Scientist: The target is a YhcH/YjgK/YiaL family protein from Oscillospiraceae: MIFDKIANISRYCGLNPNLDLAFEYIEKHLDKMPNHIDLNGTDVYGNVFTYDTVPDEDSFFEAHAEFADIHIMRAGIERIAVSDISVLEIDEAHSDCDFWAMHGPEEVSIVLSPGSFLVVLPGDAHKLKMQIEESAAVTKSVFKVKMK

The starting minibinder is: MSKKEKKRKEQRKRGRKQYHIMASFFEPIPPSRFSDEDTERAEELLALFKAYIEAHDEEGLKEAHDEFMEVMYKNA

Backbone model:
């Protein structure tokens, strides 16, 4: 996983060509992103999501085998947990759709706020949408990046 | 808390978690993968599922979830 300030995003260029497409776009368009962003067809794209954060018990770990996610908080704050898939139990397996729902312990916990970004790679299970103290509205850009 | 109240609280909790799984499945998919009709139906089924949580409608929850997954697999 990568968790850093957006101002430092260029540190991570050169790791993967599809990640670089997303990172270059983010650097140039941080203040204004459309609701849907097509950078490379189905391989590199982004969406904007607005939702209310939830109690921890209403969230779950999700995982992907082919795609990385880049999370950019635009407004509000969200608690995110990350665990290696090896310490989790599978609840739902949708391999044809590159989606697993899982549960288990939180190995890492971060607070995603405006000015920071999170990258989760294949094998980084991520538990999203968690509130800090109480439910609050967030606006988040998420880029899907095909790694394989 | 009575046995009945505990059962309803747990059912609502399971429903909320299932709703977030369904939403997390749908939200990242590029709009271009879905027809306008399937996009509208997926959004409708998410809204129905949420309403069925509040109504404690277990049959409605199952039916909405099953149809939602059929729409997701059709467009995967």
């Amino acid at each position: 996983m990568i968790f850093d300030k957006i101002a430092n995003i260029s540190r991570y260029c050169g790791l993967n060509p599809n990640l670089d497409l997303a990172f270059e776009y983010i650097e140039k368009h941080l203040d204004k992103m459309p609701n849907h962003i097509d950078l490379n067809g189905t391989d590199v794209y982004g969406n904007v999501f607005t939702y209310d954060t939830v109690p921890d018990e209403d969230s779950f770990f999700e995982a992907h085998a082919e795609f990385a996610d880049i999370h950019i908080m635009r407004a509000g704050i969200e608690r995110i947990a990350v665990s290696d898939i090896s310490v989790l139990e599978i609840d739902e397996a949708h391999s044809d759709c590159d989606f697993w729902a899982m549960h288990g312990p939180e190995e890492v916990s971060i607070v995603l706020s405006p000015g920071s970004f999170l990258v989760v790679l294949p094998g980084d299970a991520h538990k999203l949408k968690m509130q800090i103290e109480e439910s609050a509205a967030v606006t988040k850009s998420v880029f899907k990046v095909k790694m394989k | 808390m009575s046995k009945k109240e505990k059962k309803r609280k747990e059912q609502r909790k399971r429903g909320r978690k299932q709703y977030h799984i369904m939403a997390s499945f749908f939200e990242p998919i590029p709009p271009s993968r879905f027809s306008d009709e399937d996009t509208e139906r997926a959004e409708e089924l998410l809204a129905l599922f949420k309403a069925y949580i509040e109504a404690h409608d277990e049959e409605g929850l199952k039916e909405a979830h099953d149809e939602f997954m059929e729409v997701m697999y059709k467009n995967a």

All structures and binding effects here are computed rather than measured.

Is the binder change Y73V predicted to harm or help the complex?

Colleague: To harm it. In helix 3, Y73 hydrogen-bonds to target H94 and rests against H94 and C97. Valine only grazes target D96 and C97, probably lacking both the reach and the hydroxyl needed here. Tyrosine stays.

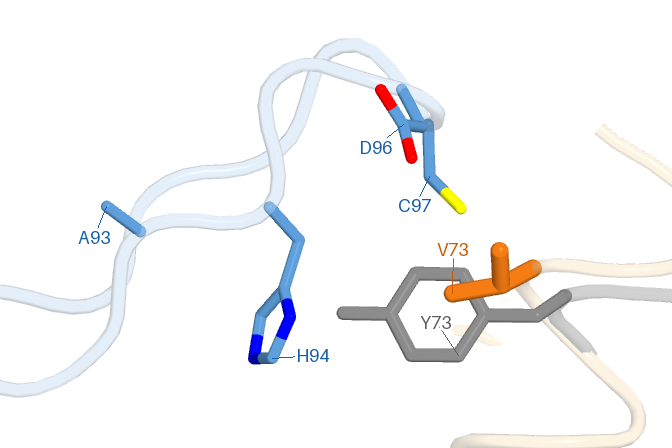
Y73V, with the old side chain in gray, the new one in orange, and target A93, H94, D96 and C97 in blue. In every panel, a dashed line is a polar contact in that particular model; the text counts only contacts that most of the models share.

Scientist: Weaker or stronger in the predictions: the binder with P30L?

Colleague: Neither. The loop proline lies against target Y45, whereas leucine finds no steady partner, and binder P28 loses its backbone hydrogen bond to target N47. Those contacts seem dispensable. The parent sequence, our best so far, is unchanged.

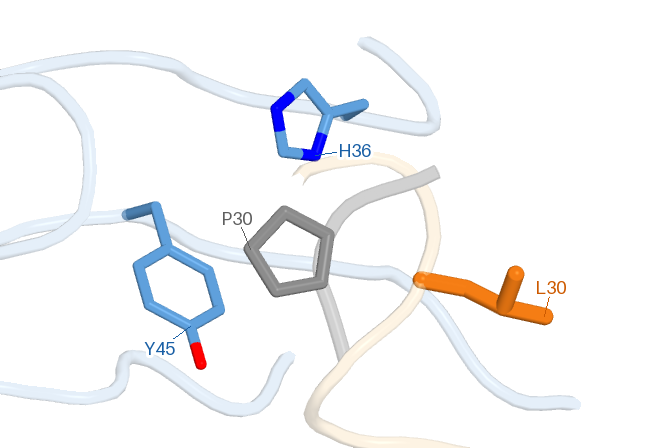
P30L beside target H36 and Y45.

Scientist: Is the F25L design expected to bind more tightly or more loosely than the parent sequence?

Colleague: More tightly, so F25L is carried forward. In helix 1, leucine meets the same target residues as phenylalanine: H94, C97 and F99. Binder A76 also shifts from target C97 to D96. The smaller hydrophobic side chain may fit more comfortably, though the contacts alone don't explain the gain.

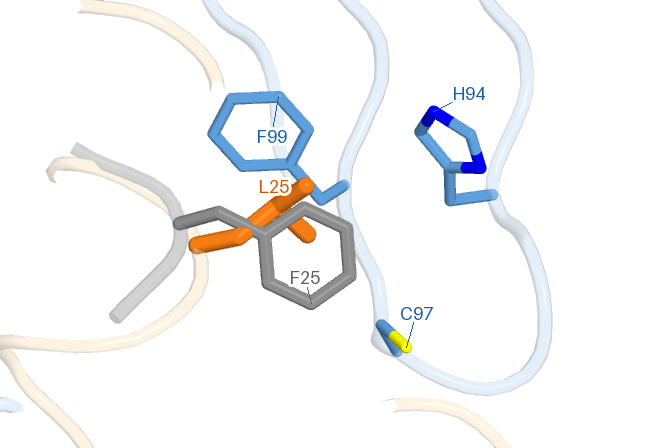
F25L with target H94, C97 and F99.

Scientist: True or false: H20Q would cost some predicted binding.

Colleague: False; it is about the same. H20, in helix 1, touches target D58 and F60. Glutamine keeps only F60, while binder P31 picks up target T42. Histidine stays.

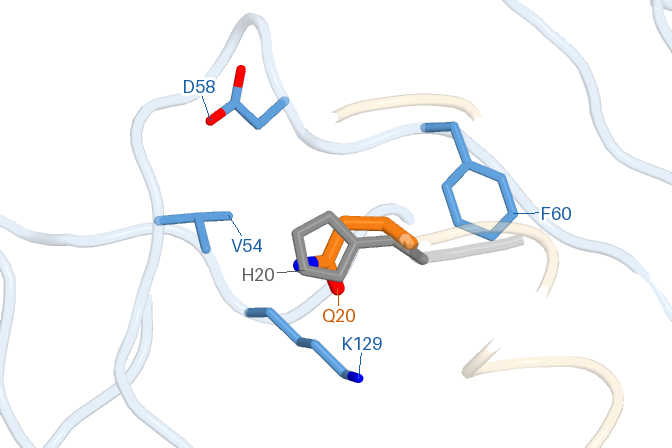
H20Q near target V54, D58, F60 and K129.

Scientist: Does P31V help or harm the modelled complex?

Colleague: Neither, so it isn't adopted. This loop proline leans on target H36, and valine makes no lasting contact, suggesting that the H36 contact contributes little.

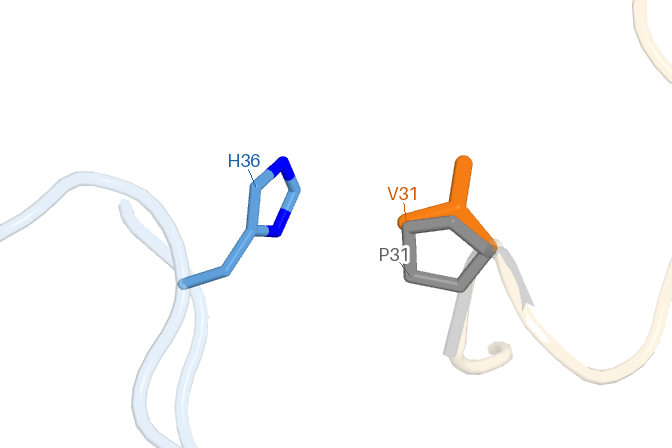
P31V beside target H36.

Scientist: Is predicted binding weaker or stronger with L25N?

Colleague: Far weaker. Leucine nestles against target H94, C97 and F99, but with asparagine the binder can't be placed reliably. A polar amide is probably a poor match for this largely nonpolar patch. Leucine stays.

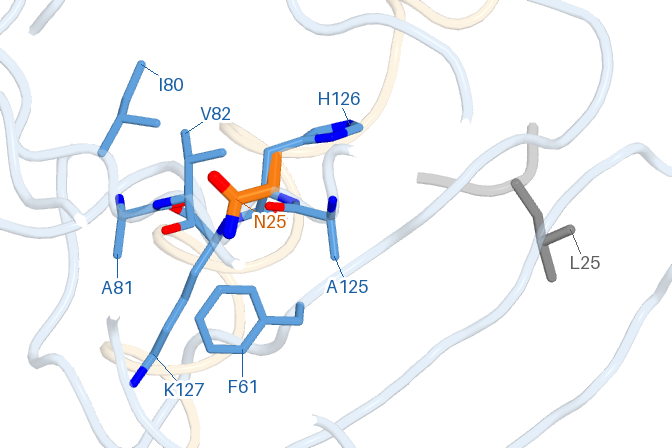
L25N laid onto the earlier design's pose, with target F61, I80, A81, V82, A125, H126 and K127.

Scientist: Should we expect a tighter or looser hold with Y73W?

Colleague: Looser. Tryptophan only brushes target H94, giving up tyrosine's hydrogen bond to it and the packing against H94 and C97. With valine also worse, tyrosine's particular shape and hydroxyl appear to matter, and it is retained.

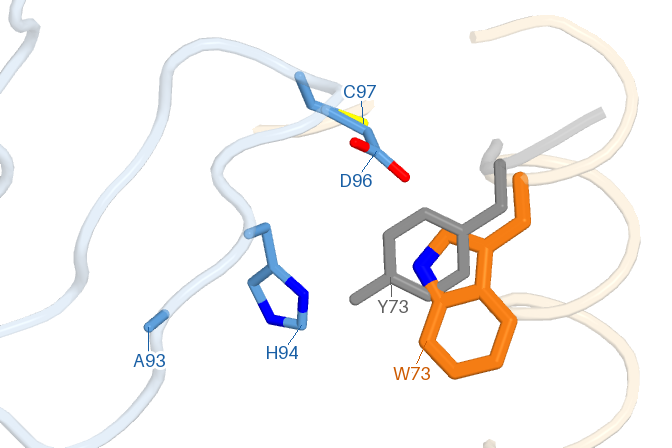
Y73W with target A93, H94, D96 and C97.

Scientist: True or false: E27F reduces computed binding.

Colleague: True, and by a lot. In the parent sequence, E27 sits late in helix 1 against target F49. Phenylalanine might seem a natural partner for that ring, yet the design has no dependable binding position. The bulky, rigid side chain may not fit, but the cause is uncertain. Glutamate stays.

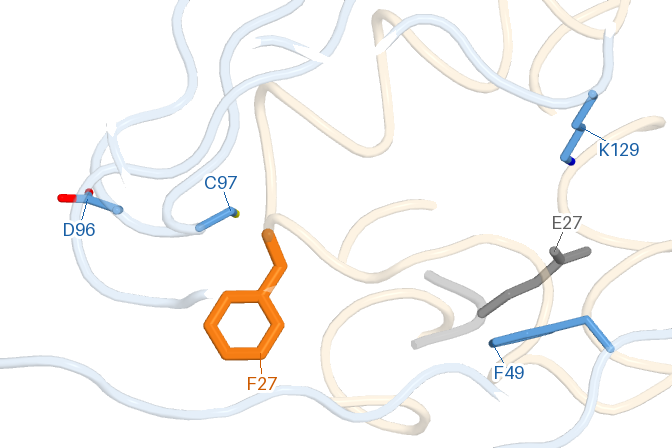
E27F laid onto the earlier design's pose, with target F49, D96, C97 and K129.

Scientist: Is A76Q predicted to be helpful or harmful?

Colleague: Harmful, so it is dropped. The binder's terminal alanine tucks against target D96, while glutamine only skims D96 and C97. A longer, flexible polar side chain may settle less easily there.

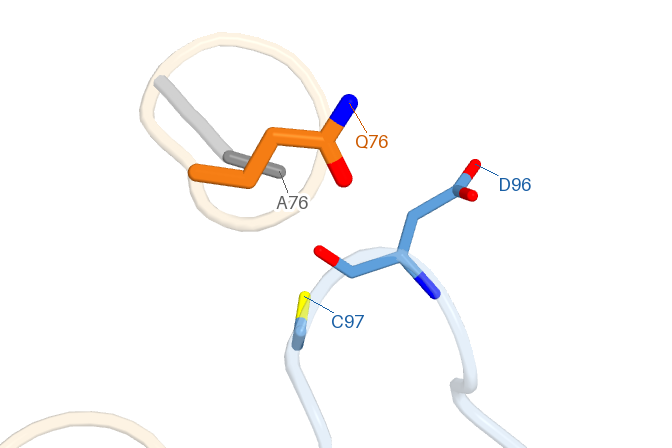
A76Q beside target D96 and C97.

Scientist: Weaker or stronger, as modelled: the binder with R16G?

Colleague: Much weaker. R16, in helix 1, lies against target D58 and forms a salt bridge with it. With glycine, no convincing arrangement of the complex emerges. Glycine removes the charge pair and tends to destabilize helices, and either could be responsible. Arginine stays.

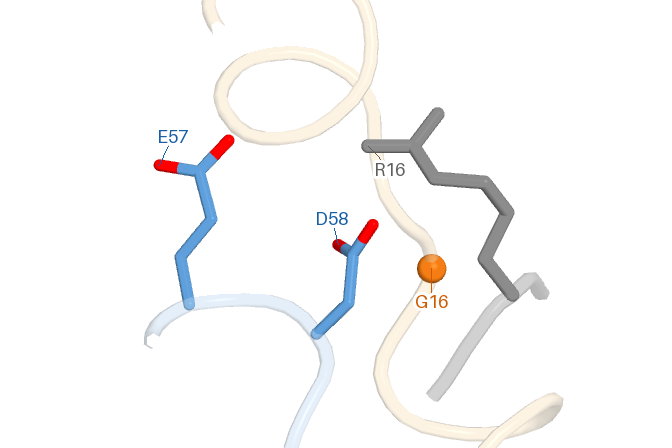
R16G laid onto the earlier design's pose, with target E57 and D58.

Scientist: Does H20N make the predicted binding tighter or looser?

Colleague: Neither; it is about level. Asparagine trades histidine's packing against target D58 and F60 for a hydrogen bond to the D58 backbone. The exchange seems roughly even, and the parent sequence stands.

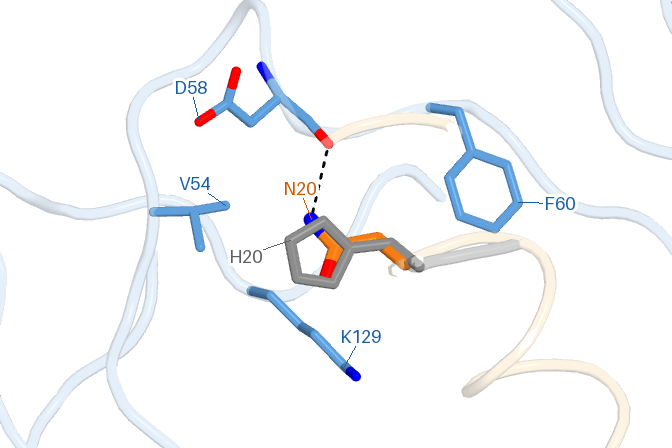
H20N near target V54, D58, F60 and K129.

Scientist: True or false: P28H is expected to cost binding.

Colleague: False; predicted binding improves. At the end of helix 1, proline offers a backbone hydrogen bond to target N47. With histidine, the backbone bonds to target Y45 instead. The new side chain hydrogen-bonds to target H64, D98 and K144, as well as the D98 backbone, and fits against H64, F67, D98 and F99. A ring that can both donate and accept hydrogen bonds plausibly suits this mixed aromatic and charged pocket.

Nearby, binder I29, P30 and P31 gain contacts with target C97, T42 and Y45, respectively, while binder L25, P31 and A76 lose target H94, H36 and D96. P28H joins F25L in the parent sequence.

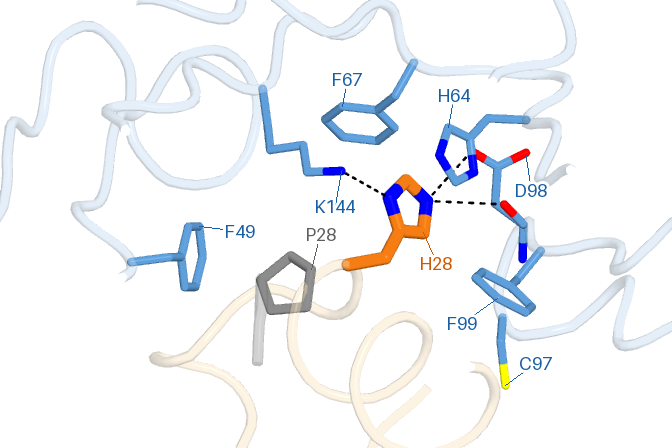
P28H among target F49, H64, F67, C97, D98, F99 and K144.

Scientist: Is E27L harmful or helpful to the computed complex?

Colleague: Roughly neutral, and it isn't kept. In the current parent sequence, E27 touches target F49 and forms a salt bridge with target K129. Leucine preserves only the F49 contact, and binder A76 regains target D96. The charge appears optional, so phenylalanine's trouble may have been shape, although that design lacked H28.

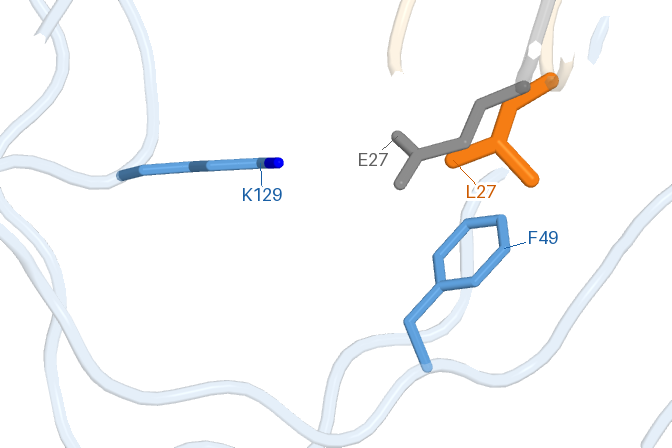
E27L with target F49 and K129.

Scientist: Stronger or weaker in the predictions: H20Y?

Colleague: Neither. Tyrosine keeps histidine's contact with target D58 and swaps target F60 for V54, while binder K17 loses D58. Histidine stays, though position 20 seems to tolerate quite different side chains.

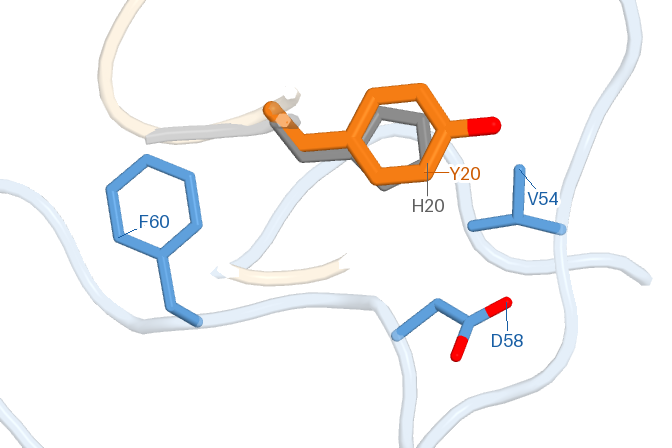
H20Y near target V54, D58 and F60.

Scientist: Is the R33M design predicted to bind more tightly or more loosely?

Colleague: About as well as the parent sequence, which stands. The loop arginine hardly reaches target T42. Methionine settles against it, but that added contact apparently counts for little.

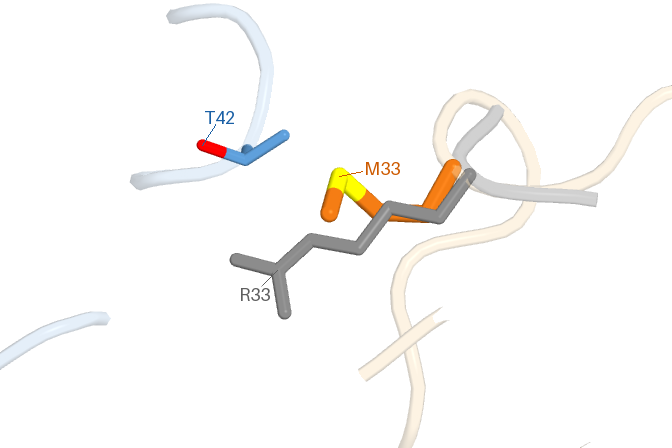
R33M beside target T42.

Scientist: True or false: K13A sacrifices some modelled binding.

Colleague: False; it holds about steady. K13, in helix 1, rests on target E57, whereas alanine just grazes target D58. Unlike R16, this lysine has no salt bridge to lose, which may explain the tolerance. The change isn't adopted.

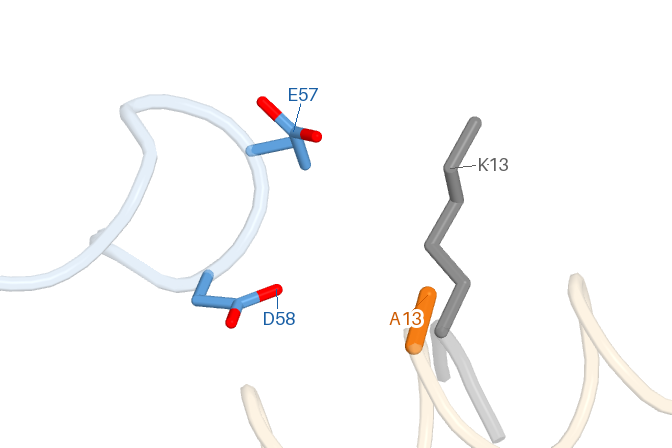
K13A with target E57 and D58.

Scientist: Does L25I help or harm the predicted complex?

Colleague: Neither, so leucine stays. It touches target C97 and F99, and isoleucine adds H94. However, binder K17, I21 and S24 lose target D58, F99 and F60, respectively. The gain and losses may offset each other, consistent with this site favoring a medium-sized aliphatic side chain.

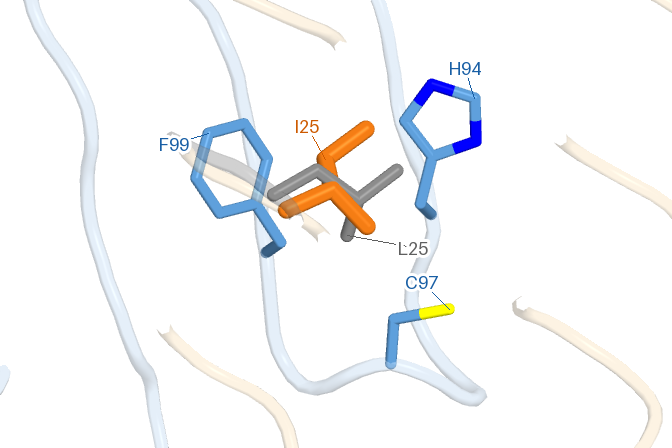
L25I with target H94, C97 and F99.

Scientist: Which design is best overall?

Colleague: F25L/P28H, which has a confidently modelled interface and is predicted to bind far better than the start: MSKKEKKRKEQRKRGRKQYHIMASLFEHIPPSRFSDEDTERAEELLALFKAYIEAHDEEGLKEAHDEFMEVMYKNA

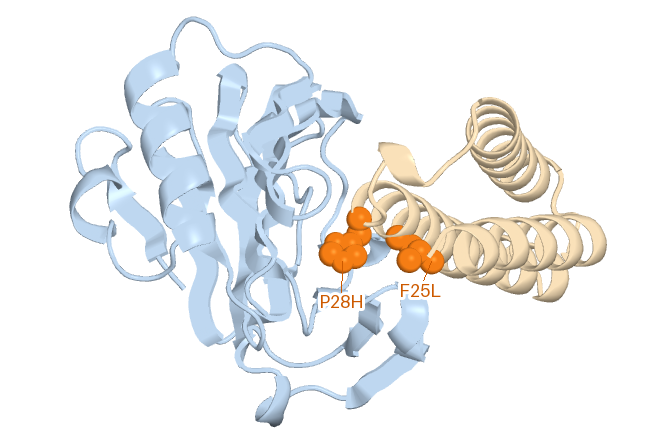
The final complex, with the target in pale blue, the binder in pale orange, and binder L25 and H28 as orange spheres.

Scientist: What does this target want from a binder?

Colleague: The predictions favor an interface carried mainly by helix 1: arginine at 16 to pair with target D58, leucine or isoleucine at 25 against target C97 and F99, and histidine at 28 to hydrogen-bond with target H64, D98 and K144. Binder Q18 bonds to target E92, and binder I21 and S24 cover target F60 and F99, though no change tests those positions. Beyond that helix, tyrosine is favored at 73, against target H94, and alanine over glutamine at 76.

Binder positions 13, 20, 30, 31 and 33 accept the changes tried without clear gain, and 27 accepts leucine. The predictions argue against valine or tryptophan at 73, and most strongly against glycine at 16, polar asparagine at 25 and bulky phenylalanine at 27.